The target is bacterial osmotically inducible protein C.

Target sequence: MMTQRITATWQSNMAFSSDIDGHTVVTDAPESIGGTNSGPSPKKLMMTSLAGCSGIDVAMILGKMRVEVDDFSIEVSGELSDGEPSVYTRMHLRYVFAGKNLPFEKLQRAVQLSQEKYCGVSIMYARIMDISWEIVVKE

Starting nanobody (VHH), numbered sequentially along the chain: EVKLVESGGGLVQPGGSLRLSCAASGSISSIIDMGWYRQTPGKQRDLVADILDSGSANYGDSVKGRFTISRDNTKNTVYLQMNSLKPEDTAVYYCYGLDLNIEDYWGQGTQVTVSS

This is the structural model for those sequences.
Amino acid sequence: MMTQRITATWQSNMAFSSDIDGHTVVTDAPESIGGTNSGPSPKKLMMTSLAGCSGIDVAMILGKMRVEVDDFSIEVSGELSDGEPSVYTRMHLRYVFAGKNLPFEKLQRAVQLSQEKYCGVSIMYARIMDISWEIVVKE
Amino acid sequence: EVKLVESGGGLVQPGGSLRLSCAASGSISSIIDMGWYRQTPGKQRDLVADILDSGSANYGDSVKGRFTISRDNTKNTVYLQMNSLKPEDTAVYYCYGLDLNIEDYWGQGTQVTVSS
Repeated sequence: MMTQRITATWQSNMAFSSDIDGHTVVTDAPESIGGTNSGPSPKKLMMTSLAGCSGIDVAMILGKMRVEVDDFSIEVSGELSDGEPSVYTRMHLRYVFAGKNLPFEKLQRAVQLSQEKYCGVSIMYARIMDISWEIVVKE
Repeated sequence: EVKLVESGGGLVQPGGSLRLSCAASGSISSIIDMGWYRQTPGKQRDLVADILDSGSANYGDSVKGRFTISRDNTKNTVYLQMNSLKPEDTAVYYCYGLDLNIEDYWGQGTQVTVSS
């Protein structure tokens, strides 16, 4: 069993700064609710975490499969509940790959492995919301 | 420890055929991608063909239409049928595998020589 720790340190107003493995992340609220928009909204970082975690898996697996892409991005959308607090009830990932003659089935296998086995963020989120994904290939 | 063992290499005349096989042994949970790379002296290993656990195959441009890859998941074995062999196909052929833990494995290589 291993414990991980971060500390979010209040900066001013609604802004908090976290040191994560030597990297600084500032979270804040938008001006519409009294923040200064000095960093991303905390709840949206859940989507960033999902894209990042799965992206690392996919990049690593494709590297091992010798699949070279010209570009790779992950677009995440989240559906919010009506109530208070507003929570994500569904997230959808669009894995966008650019390149010539990309082997679609290898891309799909890499994404499947990330989503089903390796992305801890996706596995955790799938226990409390619907997770879906698709692959888009651009030439 | 996973071990990949190639067989079936040898000397063949241009236009001839060879069948390579590679068996994975050891304590493994699953191999998601298996295949063959080849290397000539002084060059990097080039993809010949690989095949996913789903059966989906991919081929290098220079061998497409001449080589056929297949696998038997129950035996963790991959096969490469090489037809219409050319002198340019002369190389050491290495078996490759990528397991479910994203660890890659390489065989020791088998020599294929296409010479008149």

All structures and binding effects described here are inferred by computation, and none has been measured.

## Mutant 1: D50N/Y96V

Predicted binding strength for D50N/Y96V is far lower than for the starting design, our first template. In the template, Asp50 of CDR2 forms a salt bridge with target Lys106, and Tyr96 of CDR3 hydrogen-bonds to the backbone of target Lys64. Asparagine lacks the charge and valine lacks the hydroxyl, so either loss could matter. The mutant cannot be placed reliably on the target, and the template stays.

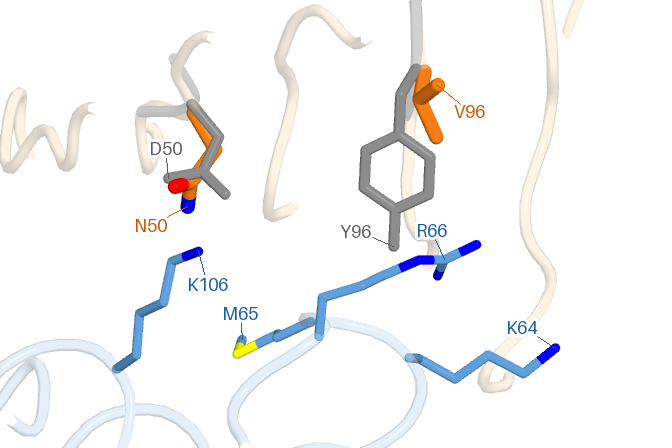
D50N/Y96V laid onto the template's pose near target Lys64, Met65, Arg66 and Lys106, with old side chains gray, new ones orange and target residues blue. Dashes in these pictures mark polar contacts in a single prediction; the text follows the consensus of the predictions, so the two can differ.

## Mutant 2: L52Y/N58E

The L52Y/N58E mutant loses much of its predicted affinity. The template's Leu52 rests against target Glu105, Lys106 and Arg109, while its Asn58 only grazes target Pro103 and Lys106. No dependable bound structure emerges for the mutant. A tyrosine ring may be too bulky here, but the paired change leaves the cause open.

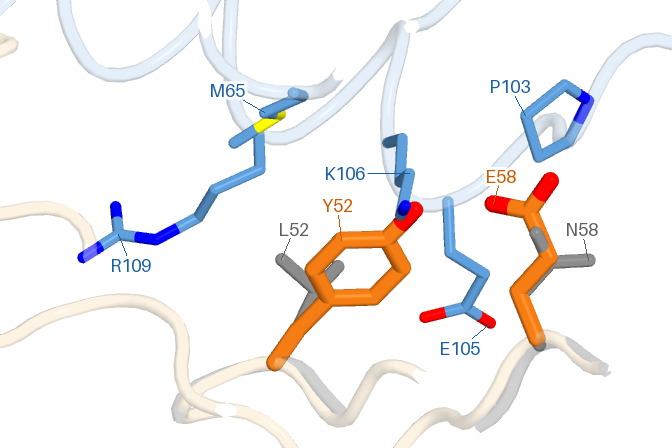
L52Y/N58E laid onto the template's pose, with target Met65, Pro103, Glu105, Lys106 and Arg109.

## Mutant 3: L100I/D104E

The computed outcome of L100I/D104E is an improvement in binding. Like the leucine before it, binder Ile100 lies against target Lys117 and hydrogen-bonds through its backbone to target Tyr118, but it also reaches target Leu113. Binder Glu104 still leans on target Lys64, while its salt bridge moves from that lysine to target Arg66. Either the added hydrophobic contact or the longer acid could be responsible. This mutant becomes the template.

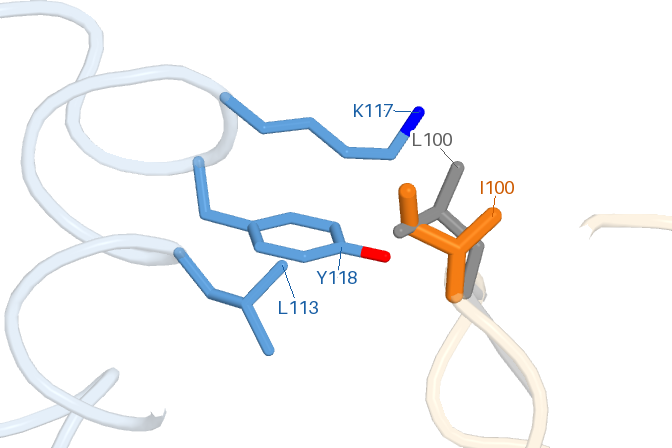
L100I beside target Leu113, Lys117 and Tyr118.

## Mutant 4: I100K

If I100K is introduced, binding is expected to weaken sharply. The template's Ile100 offers a nonpolar surface to target Leu113 and Lys117. Lysine would bring a positive charge next to both a hydrophobic residue and another lysine. That mismatch is plausible, though there is no trustworthy model of the complex to confirm it. Ile100 stays.

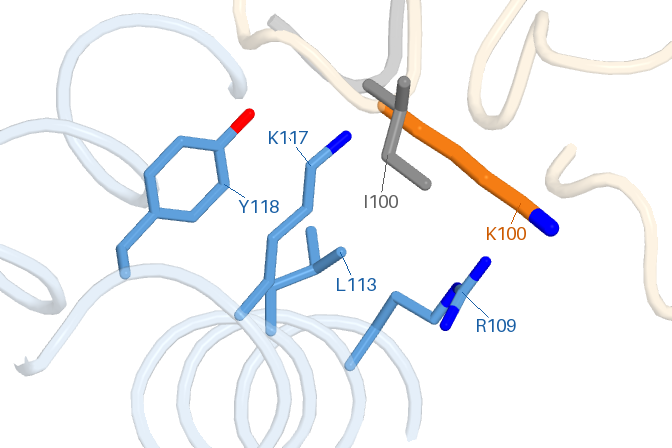
I100K with target Arg109, Leu113, Lys117 and Tyr118.

## Mutant 5: I102M

With I102M, the binder is predicted to bind the target more readily. Binder Ile102 sits against target Met60, Ile61, Lys64 and Tyr118, and methionine keeps these partners except Tyr118. The contacts alone do not explain the gain, although a flexible, unbranched chain may fit this largely hydrophobic patch more comfortably. Met102 joins the template.

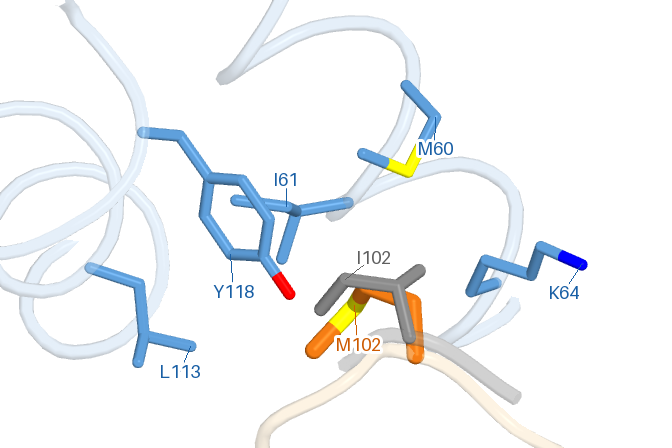
I102M among target Met60, Ile61, Lys64, Leu113 and Tyr118.

## Mutant 6: N101D

Modelled binding strength for N101D seems level with the template. Binder Asn101 hydrogen-bonds to target Lys117, and aspartate turns this into a salt bridge. Charged groups must shed some water to pair, a cost that may cancel the added attraction. The template keeps Asn101.

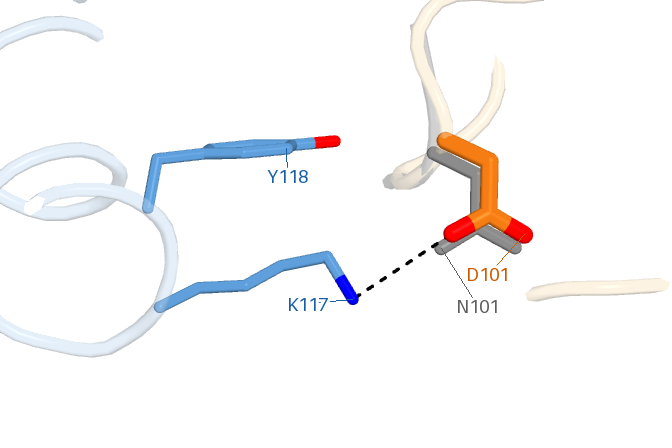
N101D beside target Lys117 and Tyr118.

## Mutant 7: L52Y

The L52Y mutant suffers a large loss of predicted affinity. Leu52 of the current template contacts target Glu105 and Lys106, whereas the tyrosine version finds no convincing position on the target. This mutation is therefore damaging even without N58E, probably because the large, rigid ring does not fit where leucine does.

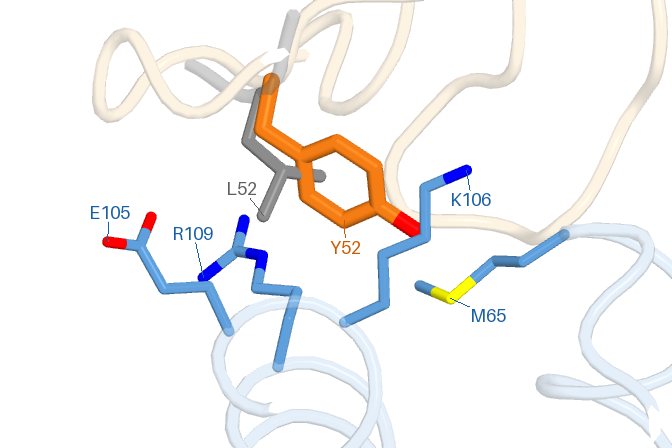
L52Y with target Met65, Glu105, Lys106 and Arg109.

## Mutant 8: D33L/N58D

For D33L/N58D, the predicted result is better engagement of the target. Binder position 33, in CDR1, gives up its salt bridge to target Lys106, and the new leucine settles against that lysine and target Met65. Binder Asp58 meanwhile forms a salt bridge with Lys106, which asparagine hardly reached. Elsewhere, binder Leu52 regains contact with target Arg109, and target Lys64 gains a hydrogen bond from the backbone of binder Met102 and a salt bridge from binder Glu104.

Lysine is a hydrocarbon stalk with a charged tip, so the two mutations may serve different parts of the same residue, though neither is tested alone. Both enter the template.

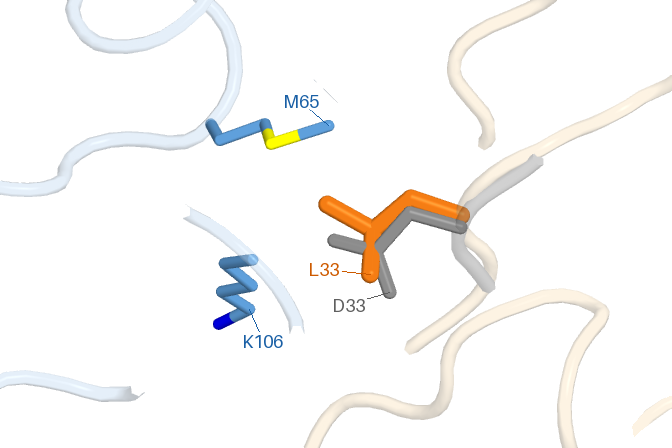
D33L beside target Met65 and Lys106.

## Mutant 9: I32Q/M102A

Introducing I32Q/M102A is expected to weaken binding. Binder residue 32 only skims target Met65, Arg109 and Leu113 in either form. Binder Ala102 makes backbone hydrogen bonds to target Lys64 and Tyr118 but packs only against Met60, whereas methionine in this template also covers Ile61, Lys64 and Tyr118.

Binder Tyr96 loses a hydrogen bond to target Arg66, and binder Glu104 its bridge to Lys64. New contacts from binder Ser56 to target Glu105 and binder Leu98 to target Met65 apparently do not compensate. Reduced packing at 102 is a likely cause, though it is not isolated.

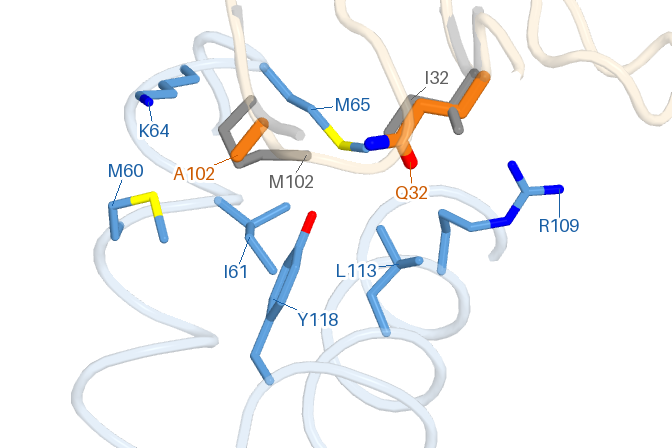
I32Q/M102A with target Met60, Ile61, Lys64, Met65, Arg109, Leu113 and Tyr118.

## Mutant 10: D50W/M102W

Carrying D50W/M102W, the binder is predicted to bind far less readily. One mutation removes the salt bridge from binder Asp50 to target Lys106. The other puts a rigid indole where methionine fits among target Met60, Ile61, Lys64 and Tyr118. Crowding at either site or the lost charge could be to blame, but the mutant's placement is too uncertain to tell.

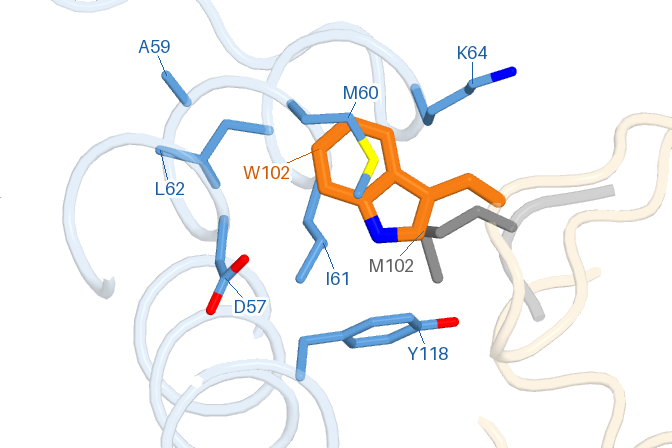
M102W laid onto the template's pose, with target Asp57, Ala59, Met60, Ile61, Leu62, Lys64 and Tyr118.

## Mutant 11: L33V/N101G

Computed binding strength for L33V/N101G is lower than for the template. The binder's shorter Val33 still touches target Met65 but no longer reaches Lys106. Binder Gly101 has no side chain to hydrogen-bond with target Lys117 and merely brushes Tyr118. Binder Leu52 also loses target Arg109. Both mutations remove an interaction, and glycine may loosen the loop too, so either could contribute.

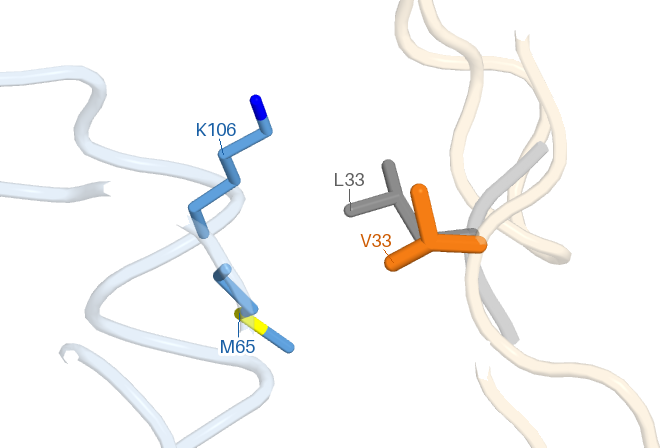
L33V beside target Met65 and Lys106.

## Mutant 12: N101D

The N101D mutant, now made on the template containing Leu33 and Asp58, roughly keeps its predicted affinity. Once more, a salt bridge replaces the hydrogen bond to target Lys117. The agreement across two backgrounds suggests that a neutral polar partner serves this lysine about as well as an acid. Asn101 is retained.

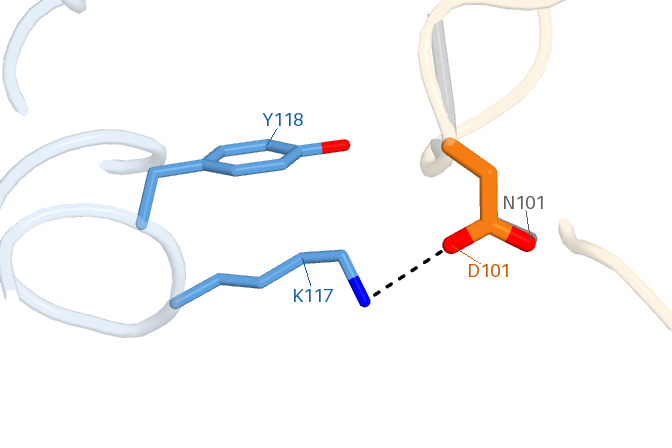
N101D with target Lys117 and Tyr118.

## Mutant 13: D53L/Y96E

The modelled outcome of D53L/Y96E is a loss in binding. Binder Asp53 pairs with target Arg109, while leucine there finds no lasting partner. Binder Glu96 forms a salt bridge with target Arg66, but gives up tyrosine's packing and hydrogen bond with that arginine, along with the bond to the target's Lys64 backbone.

Binder Tyr37 gains a hydrogen bond to Arg66. However, binder Leu52 loses contact with Arg109, and Lys64 loses its hydrogen bond from binder Met102 and its packing with binder Glu104. The new interactions seem too little to repay these losses.

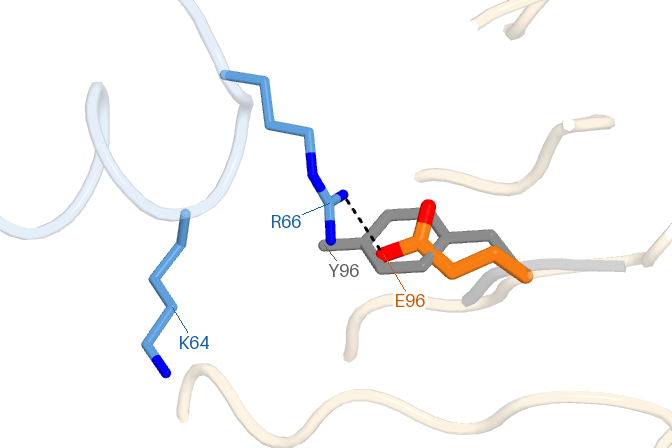
Y96E beside target Lys64 and Arg66.

## Mutant 14: D53E

If D53E is introduced, binding is expected to stay about the same. The longer acid preserves the salt bridge with target Arg109, although binder Leu52 no longer rests on that arginine. Charge may matter more than exact length at position 53. The template keeps Asp53.

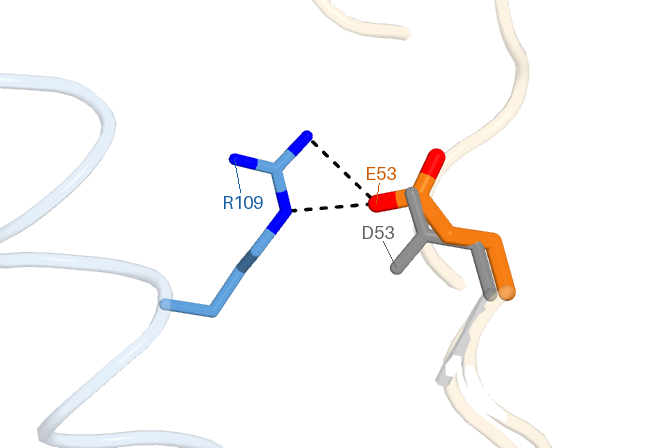
D53E beside target Arg109.

## Mutant 15: L33D/Y96G

With L33D/Y96G, the binder is predicted to engage the target much less readily. Binder Asp33 scarcely reaches target Met65 and Lys106, and does not recover the salt bridge it made in the starting design, perhaps because binder Asp50 and Asp58 now occupy that lysine. Binder Gly96 loses tyrosine's hold on target Lys64 and Arg66.

The binder's Trp106 comes to lie against Arg66, but its Leu52 loses target Arg109 and its Glu104 loses the bridge to Lys64. Stripping packing from two sites at once may explain the size of the drop.

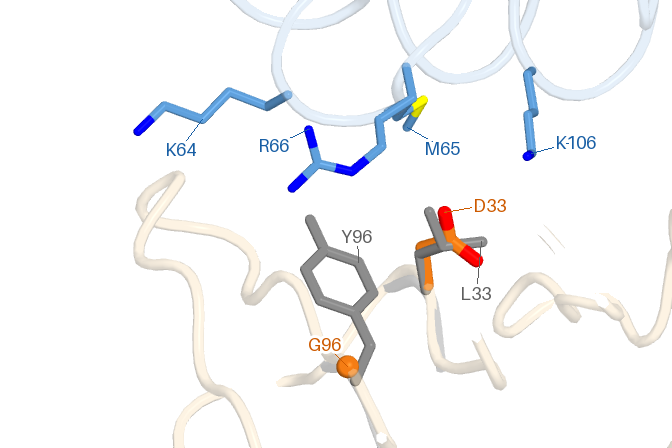
L33D/Y96G with target Lys64, Met65, Arg66 and Lys106.

## Mutant 16: L52P/N101D

Predicted binding strength for L52P/N101D is far below that of the template. Binder Pro52 keeps none of leucine's contacts with target Glu105, Lys106 and Arg109. Binder Asp101 bridges to target Lys117 as before, while binder Glu104 loses its bridge to target Lys64. Because N101D alone is neutral on this template, proline is the likely cause: it removes packing and may also distort CDR2.

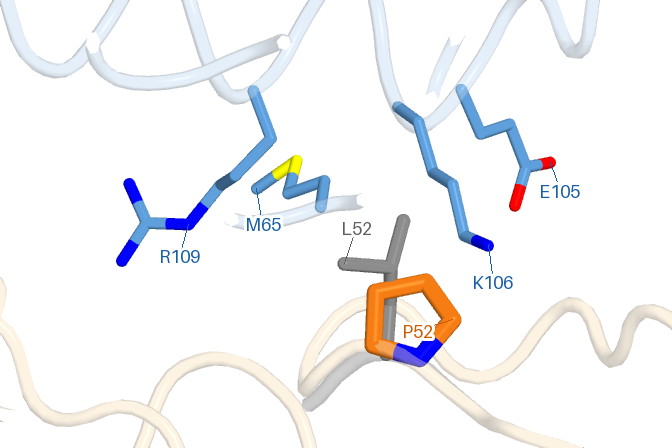
L52P with target Met65, Glu105, Lys106 and Arg109.

## Mutant 17: L52Q

The L52Q mutant loses predicted affinity. Glutamine hydrogen-bonds to the backbone of target Glu105, but gives up leucine's packing against Glu105, Lys106 and Arg109. Although these target residues are charged, their hydrocarbon stalks appear to form a surface better suited to a medium-sized nonpolar side chain.

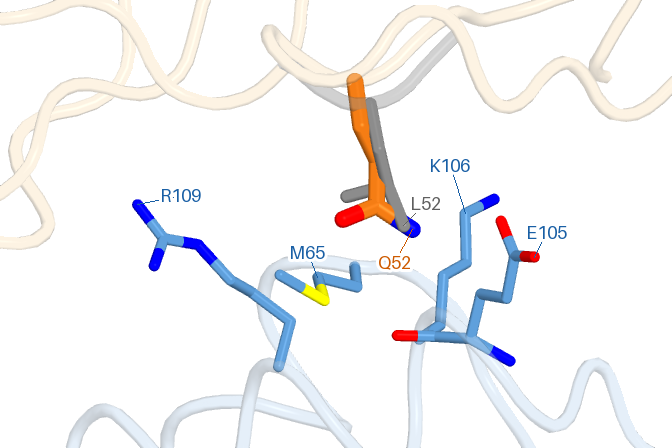
L52Q with target Met65, Glu105, Lys106 and Arg109.

## Mutant 18: I100A/M102I

The computed effect of I100A/M102I is weaker engagement of the target. Binder Ala100 keeps the backbone hydrogen bond to target Tyr118 but no longer packs against Leu113 and Lys117. Binder Ile102 retains methionine's partners. Hydrogen bonds appear from binder Ser54 to target Glu105 and from the binder's Asn101 backbone to Tyr118, while binder Glu104 loses its bridge to target Lys64. Lost packing at 100 probably matters, but M102I also reverses an earlier gain, so both may contribute.

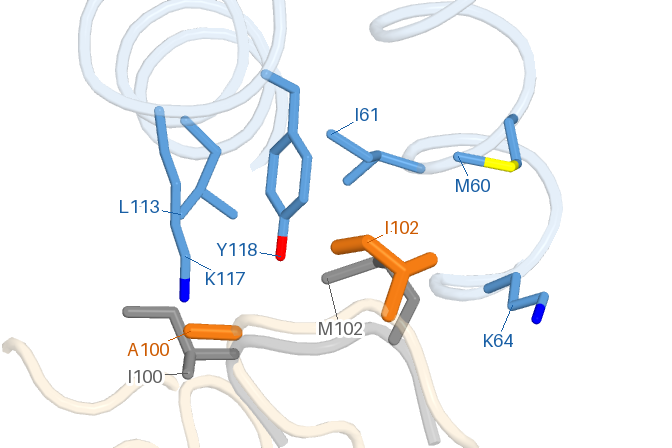
I100A/M102I with target Met60, Ile61, Lys64, Leu113, Lys117 and Tyr118.

## The final design and what the target wants

The best design is mutant 8, which carries D33L/N58D/L100I/I102M/D104E relative to the start. It is predicted to bind far better than the starting nanobody, and its interface is modelled with confidence.

Final sequence: EVKLVESGGGLVQPGGSLRLSCAASGSISSIILMGWYRQTPGKQRDLVADILDSGSADYGDSVKGRFTISRDNTKNTVYLQMNSLKPEDTAVYYCYGLDINMEEYWGQGTQVTVSS

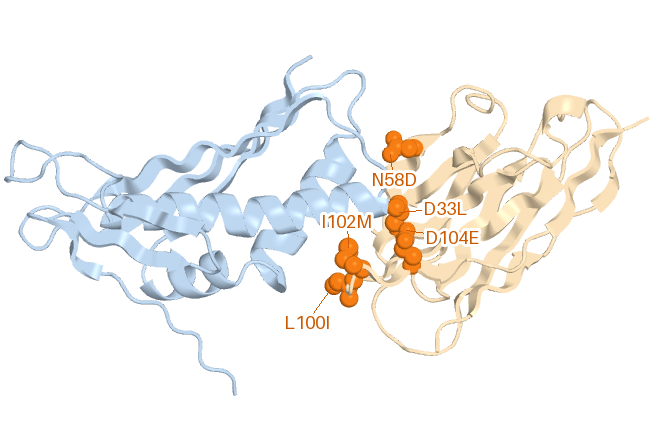
The whole final complex, with the target pale blue, the binder pale orange and side chains that differ from the start as orange spheres.

Around the target's helical Glu105, Lys106 and Arg109, the predictions favor acids for the basic tips and leucines for the nonpolar surface beside them. Binder Asp50 and Asp58 pair with Lys106, and either aspartate or glutamate at 53 pairs with Arg109. Binder Leu33 and Leu52 supply the packing. The evidence is clearest at 52, where tyrosine, proline and glutamine all fare worse.

In CDR3, the predictions favor Ile100 against target Leu113 and Lys117, and Met102 against target Met60, Ile61, Lys64 and Tyr118. Binder Tyr96 and Glu104 hold target Lys64 and Arg66, supported by binder Leu98 and Tyr37, while position 101 accepts asparagine or aspartate. The preferences at 33, 50, 58, 96 and 104 are less certain because they rest on paired mutations.

The predictions argue against lysine at 100 and, more tentatively, against shrinking the side chains at 33, 96, 100 and 102, removing the acids at 50 and 53, or placing tryptophan at 50 and 102. A new hydrogen bond or salt bridge is not enough by itself to improve predicted binding, especially when it costs nonpolar packing.